Reshaping a nanobody against an Echinococcus heat shock cognate protein

The starting design is a nanobody whose three CDR loops rest on helices of a heat shock cognate protein from Echinococcus granulosus, possibly a single domain of it. All structures and binding effects here are computed, not measured, and may be mistaken.

Target: MRNSIAIANDKGRLTEEEIEQIVNAAEKFKQADKKQKSRIEARIVLENCIFSIRRKMKEGEMKQKASEEATKDILTMCETTWKWINTDEDATKEDYDLKRTNLETLVSFLVATQNPHS

Starting nanobody: QVQLVESGGGLVQAGGSLRLSCAASGSIFAILYAGWYRQAPGKQRELVATIYLAGSTNYADSVKGRFTISRDNAKNTVYLQMNSLKPEDTAVYYCRHLIINRGTVGDYWGQGTQVTVSS

Predicted structure:
Amino acid sequence: MRNSIAIANDKGRLTEEEIEQIVNAAEKFKQADKKQKSRIEARIVLENCIFSIRRKMKEGEMKQKASEEATKDILTMCETTWKWINTDEDATKEDYDLKRTNLETLVSFLVATQNPHS
Amino acid sequence: QVQLVESGGGLVQAGGSLRLSCAASGSIFAILYAGWYRQAPGKQRELVATIYLAGSTNYADSVKGRFTISRDNAKNTVYLQMNSLKPEDTAVYYCRHLIINRGTVGDYWGQGTQVTVSS
């Protein structure tokens, strides 16, 4: 009753050692799957961030608030970031999140200041 | 953290040329605004040239046609090509960049590099 799997080792059941190895391997796969899901979600959030910024620059309140120079700079960085997403195969969740944060900071700063050093 | 590494200053004869460089070290997202300033002894610091992220430029009247600011975004480096130098261009030249890194906007200045134009 203590361990029915271990008791059945002579009948082709797994040893306690083999069970431990399987459990450890399953935990490693579970962590890898969780990490991959988080990475894909962060990529989608960044892509949606870029689409949202482009839309707001075209037809939103930002179009009216942003200078022509700020608009050029913002759209340039949207294009650069989009290209990076589609060419970088090794990006992590942290990499996507940092790109999004930096892009949002750039937009907020340039809209607020319009020309930071005129 | 981000550091600006300046190079290219020195002594040159009038009519000569120098190229200043200002490289942003470290991992950065973007140089939003880059500029070169200069300060001669006993004078106020003045703006020489600026370049925006998308490439638009502005120049002080005193250097138009002689100086060219440019940027290489792949190297995170900003340049000032100074041609037809005059003794009145003698000054300490400073780069100044607004840089986005790790979610913040930072205002960074180089250490300054001496440019001396002899007659």

Numbering runs sequentially along each chain, without an antibody scheme. CDR1 lies over the target's Met77 and Leu106, CDR2 meets its acidic Glu69 and Asp73, and CDR3 runs along its Asn102, Thr105 and Phe109. Each design modifies the best so far, the incumbent, and changes always refer to the nanobody.

First is A30S/S56G/G103N. Ala30 touches target Met77, Ser56 hydrogen-bonds to target Glu69, and Gly103's backbone bonds to target Asn102 and Thr105. This variant is predicted to bind much worse. No reliable pose emerges, so the blame can't be assigned.

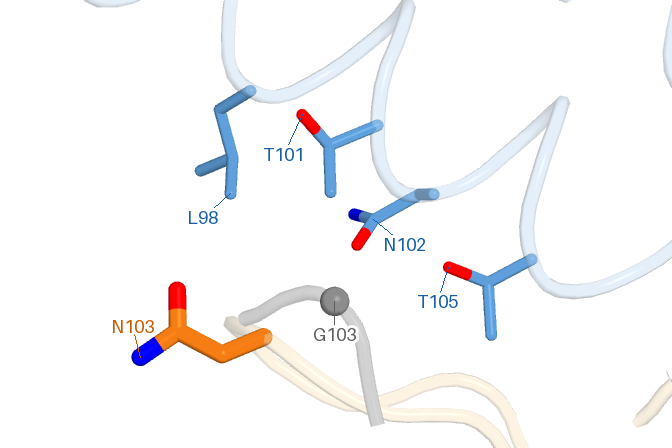
G103N near target Asn102 and Thr105, with the old side chain gray, the new one orange and target residues blue. In every panel, a dashed line is a polar contact in that particular model; the discussion ignores those that don't recur across predictions.

L32V shortens a CDR1 leucine lying against target Leu106 and Phe109. Swapping it in should leave a stronger binder, the model says. Valine keeps both and adds target Leu110, while binder Leu53 reaches target Leu106 and binder Ile100 reaches target Thr105. The smaller side chain probably lets the loops settle closer. This becomes the incumbent.

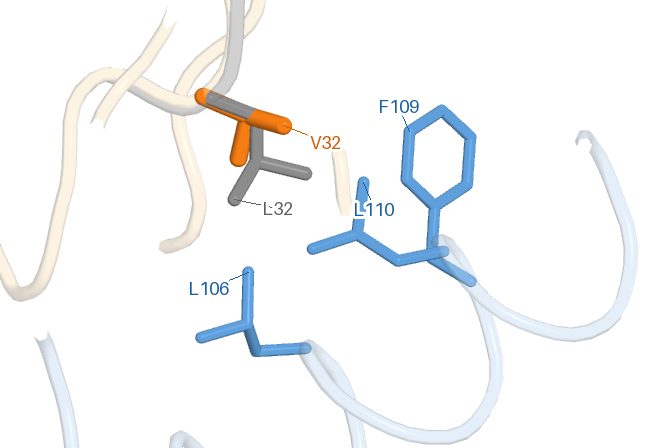
L32V with target Leu106, Phe109 and Leu110.

V105Y replaces a CDR3 valine resting on target Phe109. Predicted binding is far lower. Tyrosine still meets Phe109, so the contacts don't explain the drop, though the ring may be too bulky.

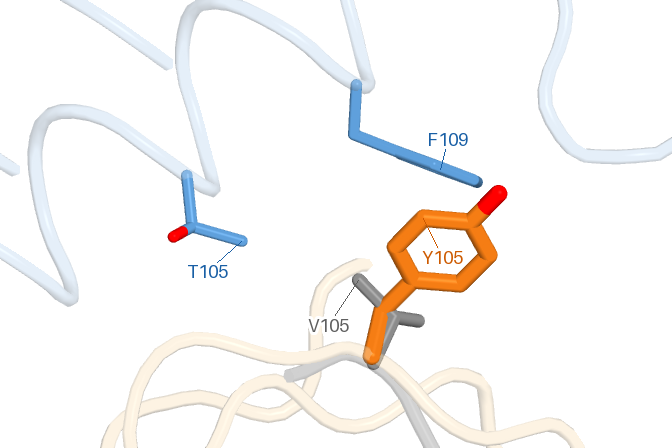
V105Y with target Thr105 and Phe109.

N101V alters a CDR3 residue that only grazes target Asn102. I'd call it neutral for predicted binding. Valine stays peripheral. Binder Arg102 loses its backbone bond to Asn102, perhaps offset by binder Tyr33 and Tyr52 gaining contact with the target's tail. The incumbent stays.

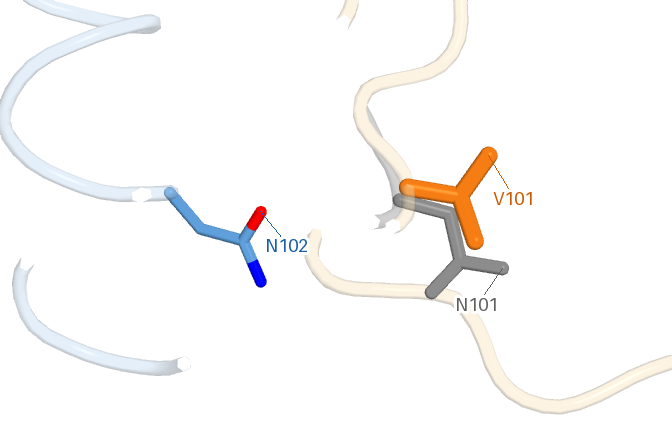
N101V beside target Asn102.

L53F enlarges a CDR2 leucine nestled among target Asp73, Thr76, Met77 and Leu106. Checked in silico, it looks like a major downgrade. Phenylalanine loses Leu106, suggesting that a rigid ring fits this spot between helices poorly.

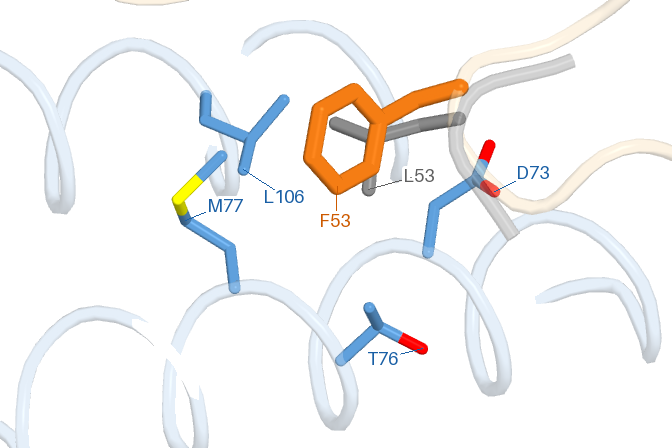
L53F among target Asp73, Thr76, Met77 and Leu106.

L53I/L98E/V105Y changes that same leucine plus binder Leu98 and Val105, both against target Phe109. With these included, the binder is expected to badly underperform the incumbent. Its placement is uncertain. V105Y was already costly alone, and glutamate is an unlikely partner for a greasy ring, so this says little about L53I.

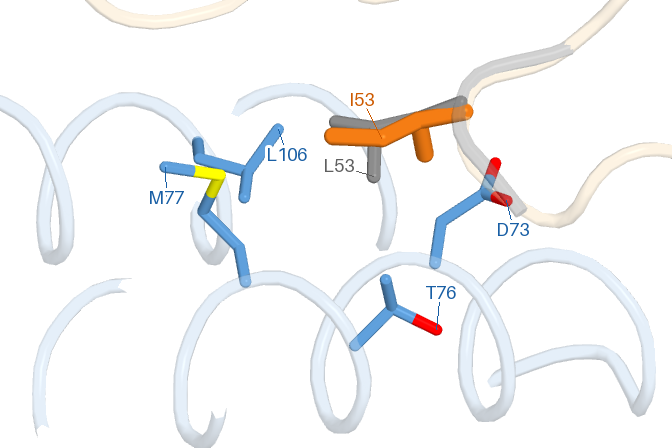
L53I, overlaid on the incumbent's pose, with target Asp73, Thr76, Met77 and Leu106.

L53M/T104E/V105I revisits Leu53 between the helices and Val105 on target Phe109, and changes Thr104, which brushes target Thr105. The variant is predicted to bind far worse. Without a dependable pose, I can't separate the two hydrophobic swaps from the added charge.

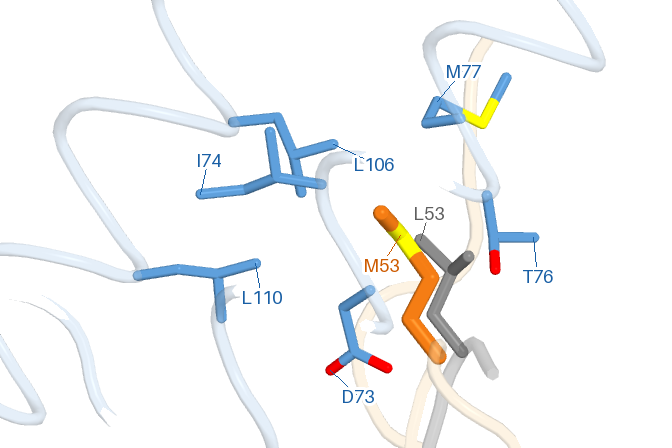
L53M, overlaid on the incumbent's pose, near target Asp73, Met77 and Leu106.

In F29Y/N101Q/T104Y, CDR1's Phe29 covers target Met77, Lys99, Asn102, Leu103 and Leu106, while Asn101 and Thr104 sit at the fringe. These swaps leave a much weaker binder by prediction, with no trustworthy pose. Burying tyrosine's hydroxyl could be costly, but that change isn't isolated.

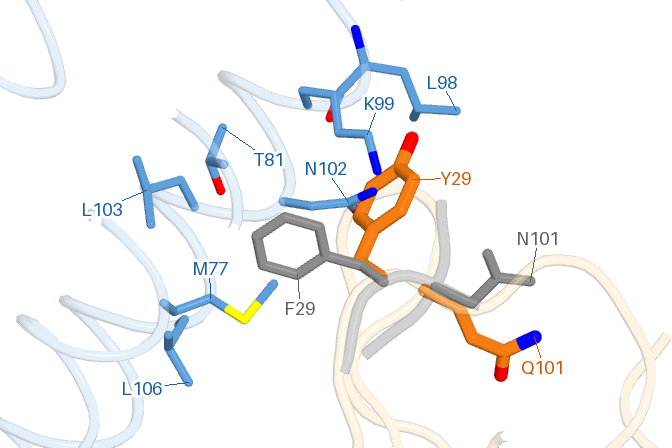
F29Y and N101Q, overlaid on the incumbent's pose, near target Met77, Asn102 and Leu103.

F29R changes only that phenylalanine, on the same largely nonpolar patch. Computed binding is far lower. The model finds no convincing placement, plausibly because a charge is unwelcome among the target's methionine and leucines and beside its Lys99.

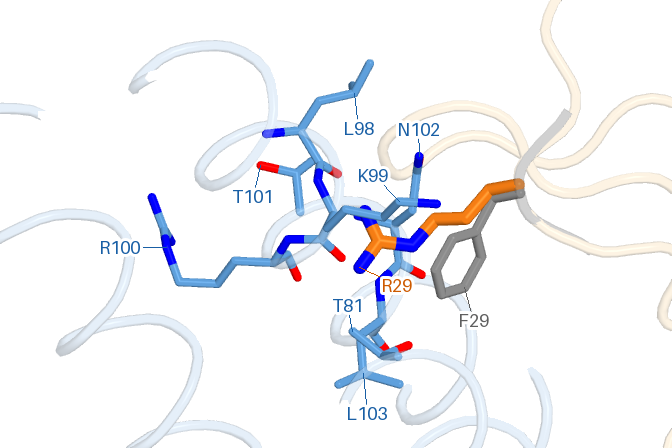
F29R, overlaid on the incumbent's pose, near target Lys99, Asn102 and Leu103.

Y52R replaces a CDR2 tyrosine leaning on target Glu69. I'd call it a big winner for predicted binding. Arginine keeps Glu69 and forms a salt bridge with target Asp73, while binder Tyr33 and Thr50 gain contact with target His117. Matching charge to this acidic patch is the likely reason. It becomes the incumbent.

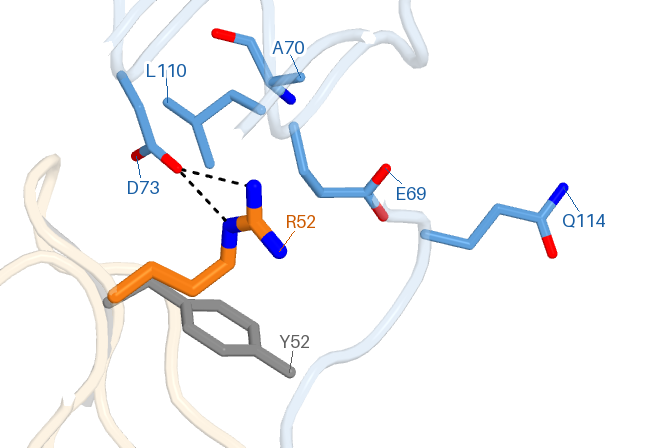
Y52R with target Glu69 and Asp73.

Next is T50A/R96W/I100Y. Thr50 touches target His117, Arg96 skims it, and Ile100 lies along target Asn102, Thr105 and Leu106. In silico, this looks like a steep downgrade. Ala50 disengages, Trp96 meets His117, and Tyr100 adds a hydrogen bond to Thr105. But the pose shifts, pulling binder Val32 and Leu53 off target Leu106, which probably outweighs those gains.

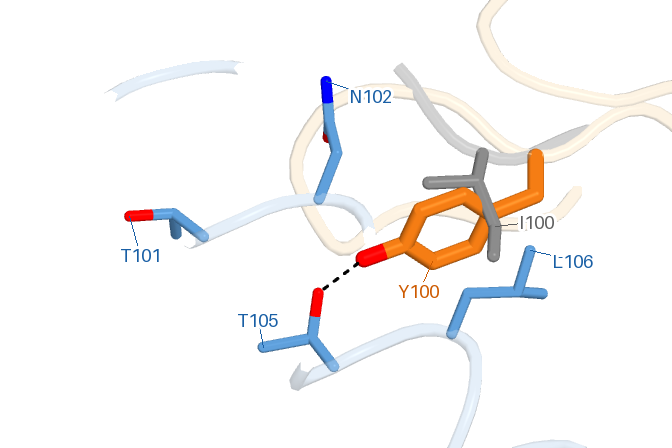
I100Y with target Asn102, Thr105 and Leu106.

A30I/L53I/V105P changes Ala30, now hardly reaching target Met77, along with Leu53 between the helices and Val105 on target Phe109. With these included, the binder is expected to outbind the incumbent. Ile30 spans target Met77, Asn102 and Leu106. Ile53 keeps leucine's contacts and adds a backbone bond to target Asp73, and Pro105 touches target Thr105 and Phe109.

CDR1 also rearranges: Phe29 leaves much of its patch, and Ile28 engages target Asp95, Leu98 and Lys99. Fuller hydrophobic packing may explain the gain, though no single change can claim it. All three carry forward.

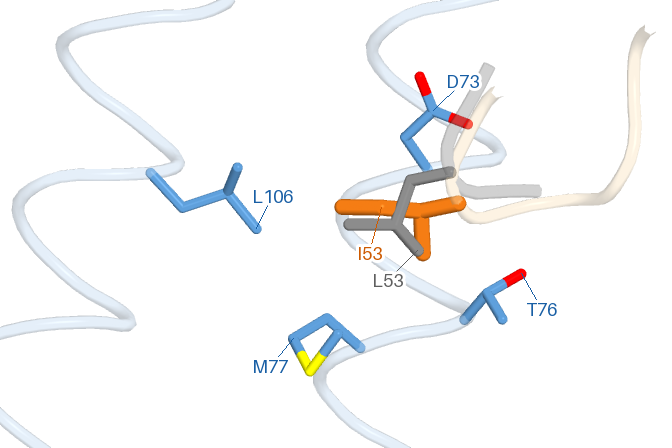
L53I with target Asp73, Thr76, Met77 and Leu106.

I30S/I53L/A54F changes both new isoleucines, which share target Met77 and Leu106, and Ala54, which touches target Lys72 and bonds to Asp73 through its backbone. The variant is predicted to bind much worse. Ser30 disengages, Leu53 keeps only Leu106, and Phe54 takes over target Asp73, Thr76 and Met77. The backbone bonds to Asp73 vanish, as does binder Ile28's packing. The ring may be displacing its neighbor while serine leaves a gap.

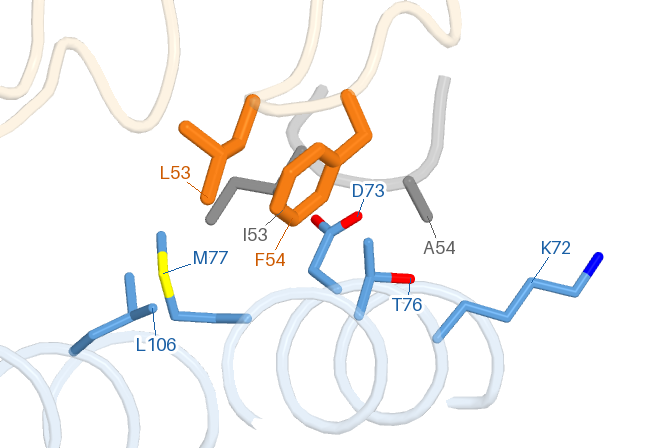
I53L and A54F with target Lys72, Asp73, Thr76, Met77 and Leu106.

I30L swaps isomers over target Met77, Asn102 and Leu106. The model expects an about equally good binder. Leucine keeps the same partners, suggesting that nonpolar bulk matters more here than branching. The incumbent keeps Ile30.

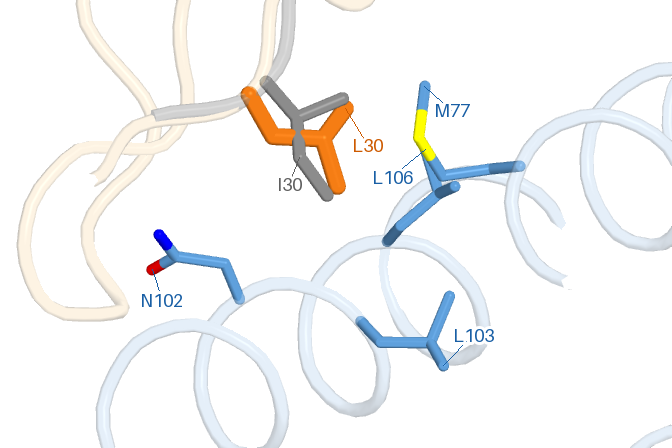
I30L with target Met77, Asn102 and Leu106.

In R52Q/R102K/G103S, Arg52 holds the salt bridge to target Asp73, Arg102 touches target Leu98 and backbone-bonds to target Asn102, and Gly103 bonds to target Asn102 and Thr105. Predicted binding is lower. Gln52 offers Asp73 only a hydrogen bond, Lys102 makes scant contact, and binder Ile28 loses its packing. Ser103's new bonds to target Thr101 and Asn102 apparently don't compensate. I suspect the lost charge pairing, without proof.

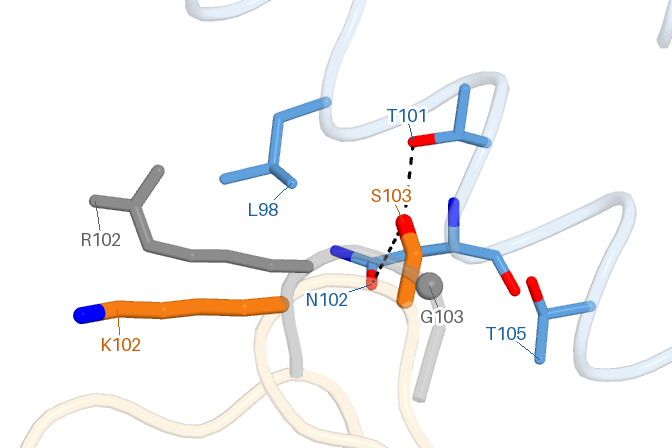
G103S and R102K with target Leu98, Thr101, Asn102 and Thr105.

I28L alters the residue against target Asp95, Leu98 and Lys99, whose backbone bonds to target Asn102. I'd call it neutral for computed binding. Leucine retains all of this and reaches target Trp84, evidently to little benefit. The incumbent stands.

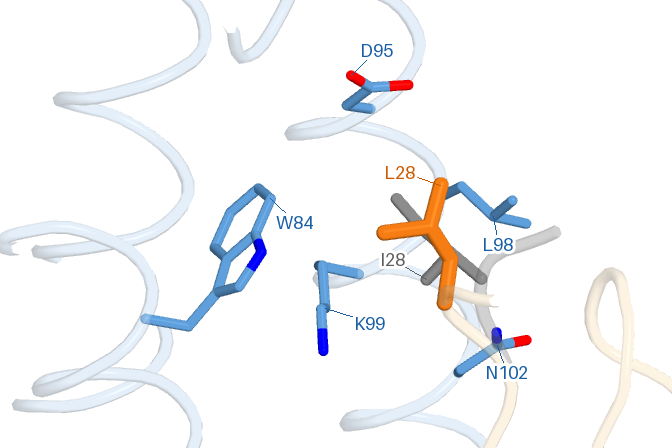
I28L with target Trp84, Asp95, Leu98, Lys99 and Asn102.

The best design overall is A30I/L32V/Y52R/L53I/V105P, predicted to bind far better than the start, with a confidently modelled interface.

Final nanobody: QVQLVESGGGLVQAGGSLRLSCAASGSIFIIVYAGWYRQAPGKQRELVATIRIAGSTNYADSVKGRFTISRDNAKNTVYLQMNSLKPEDTAVYYCRHLIINRGTPGDYWGQGTQVTVSS

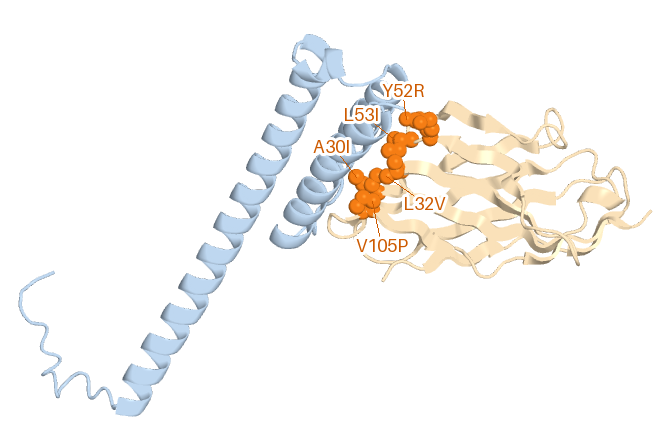
The final complex, target pale blue and nanobody pale orange, with side chains changed from the start as orange spheres.

The predictions favor aliphatic side chains over the target's Met77, Leu106 and Phe109: isoleucine or leucine at binder position 30, valine at 32, isoleucine at 53 and 100, leucine at 98 and proline at 105. Isoleucine or leucine also suits binder position 28. Binder Arg52 supplies a positive charge for the target's Glu69 and Asp73. The best design also keeps backbone bonds from binder Ile53 and Ala54 to target Asp73, and from binder Ile28, Arg102 and Gly103 to target Asn102.

They disfavor phenylalanine at binder position 53, tyrosine at 105 and arginine at 29. Rings at binder positions 54 and 100 and serine at 30 also look risky, though these were only tried alongside other changes.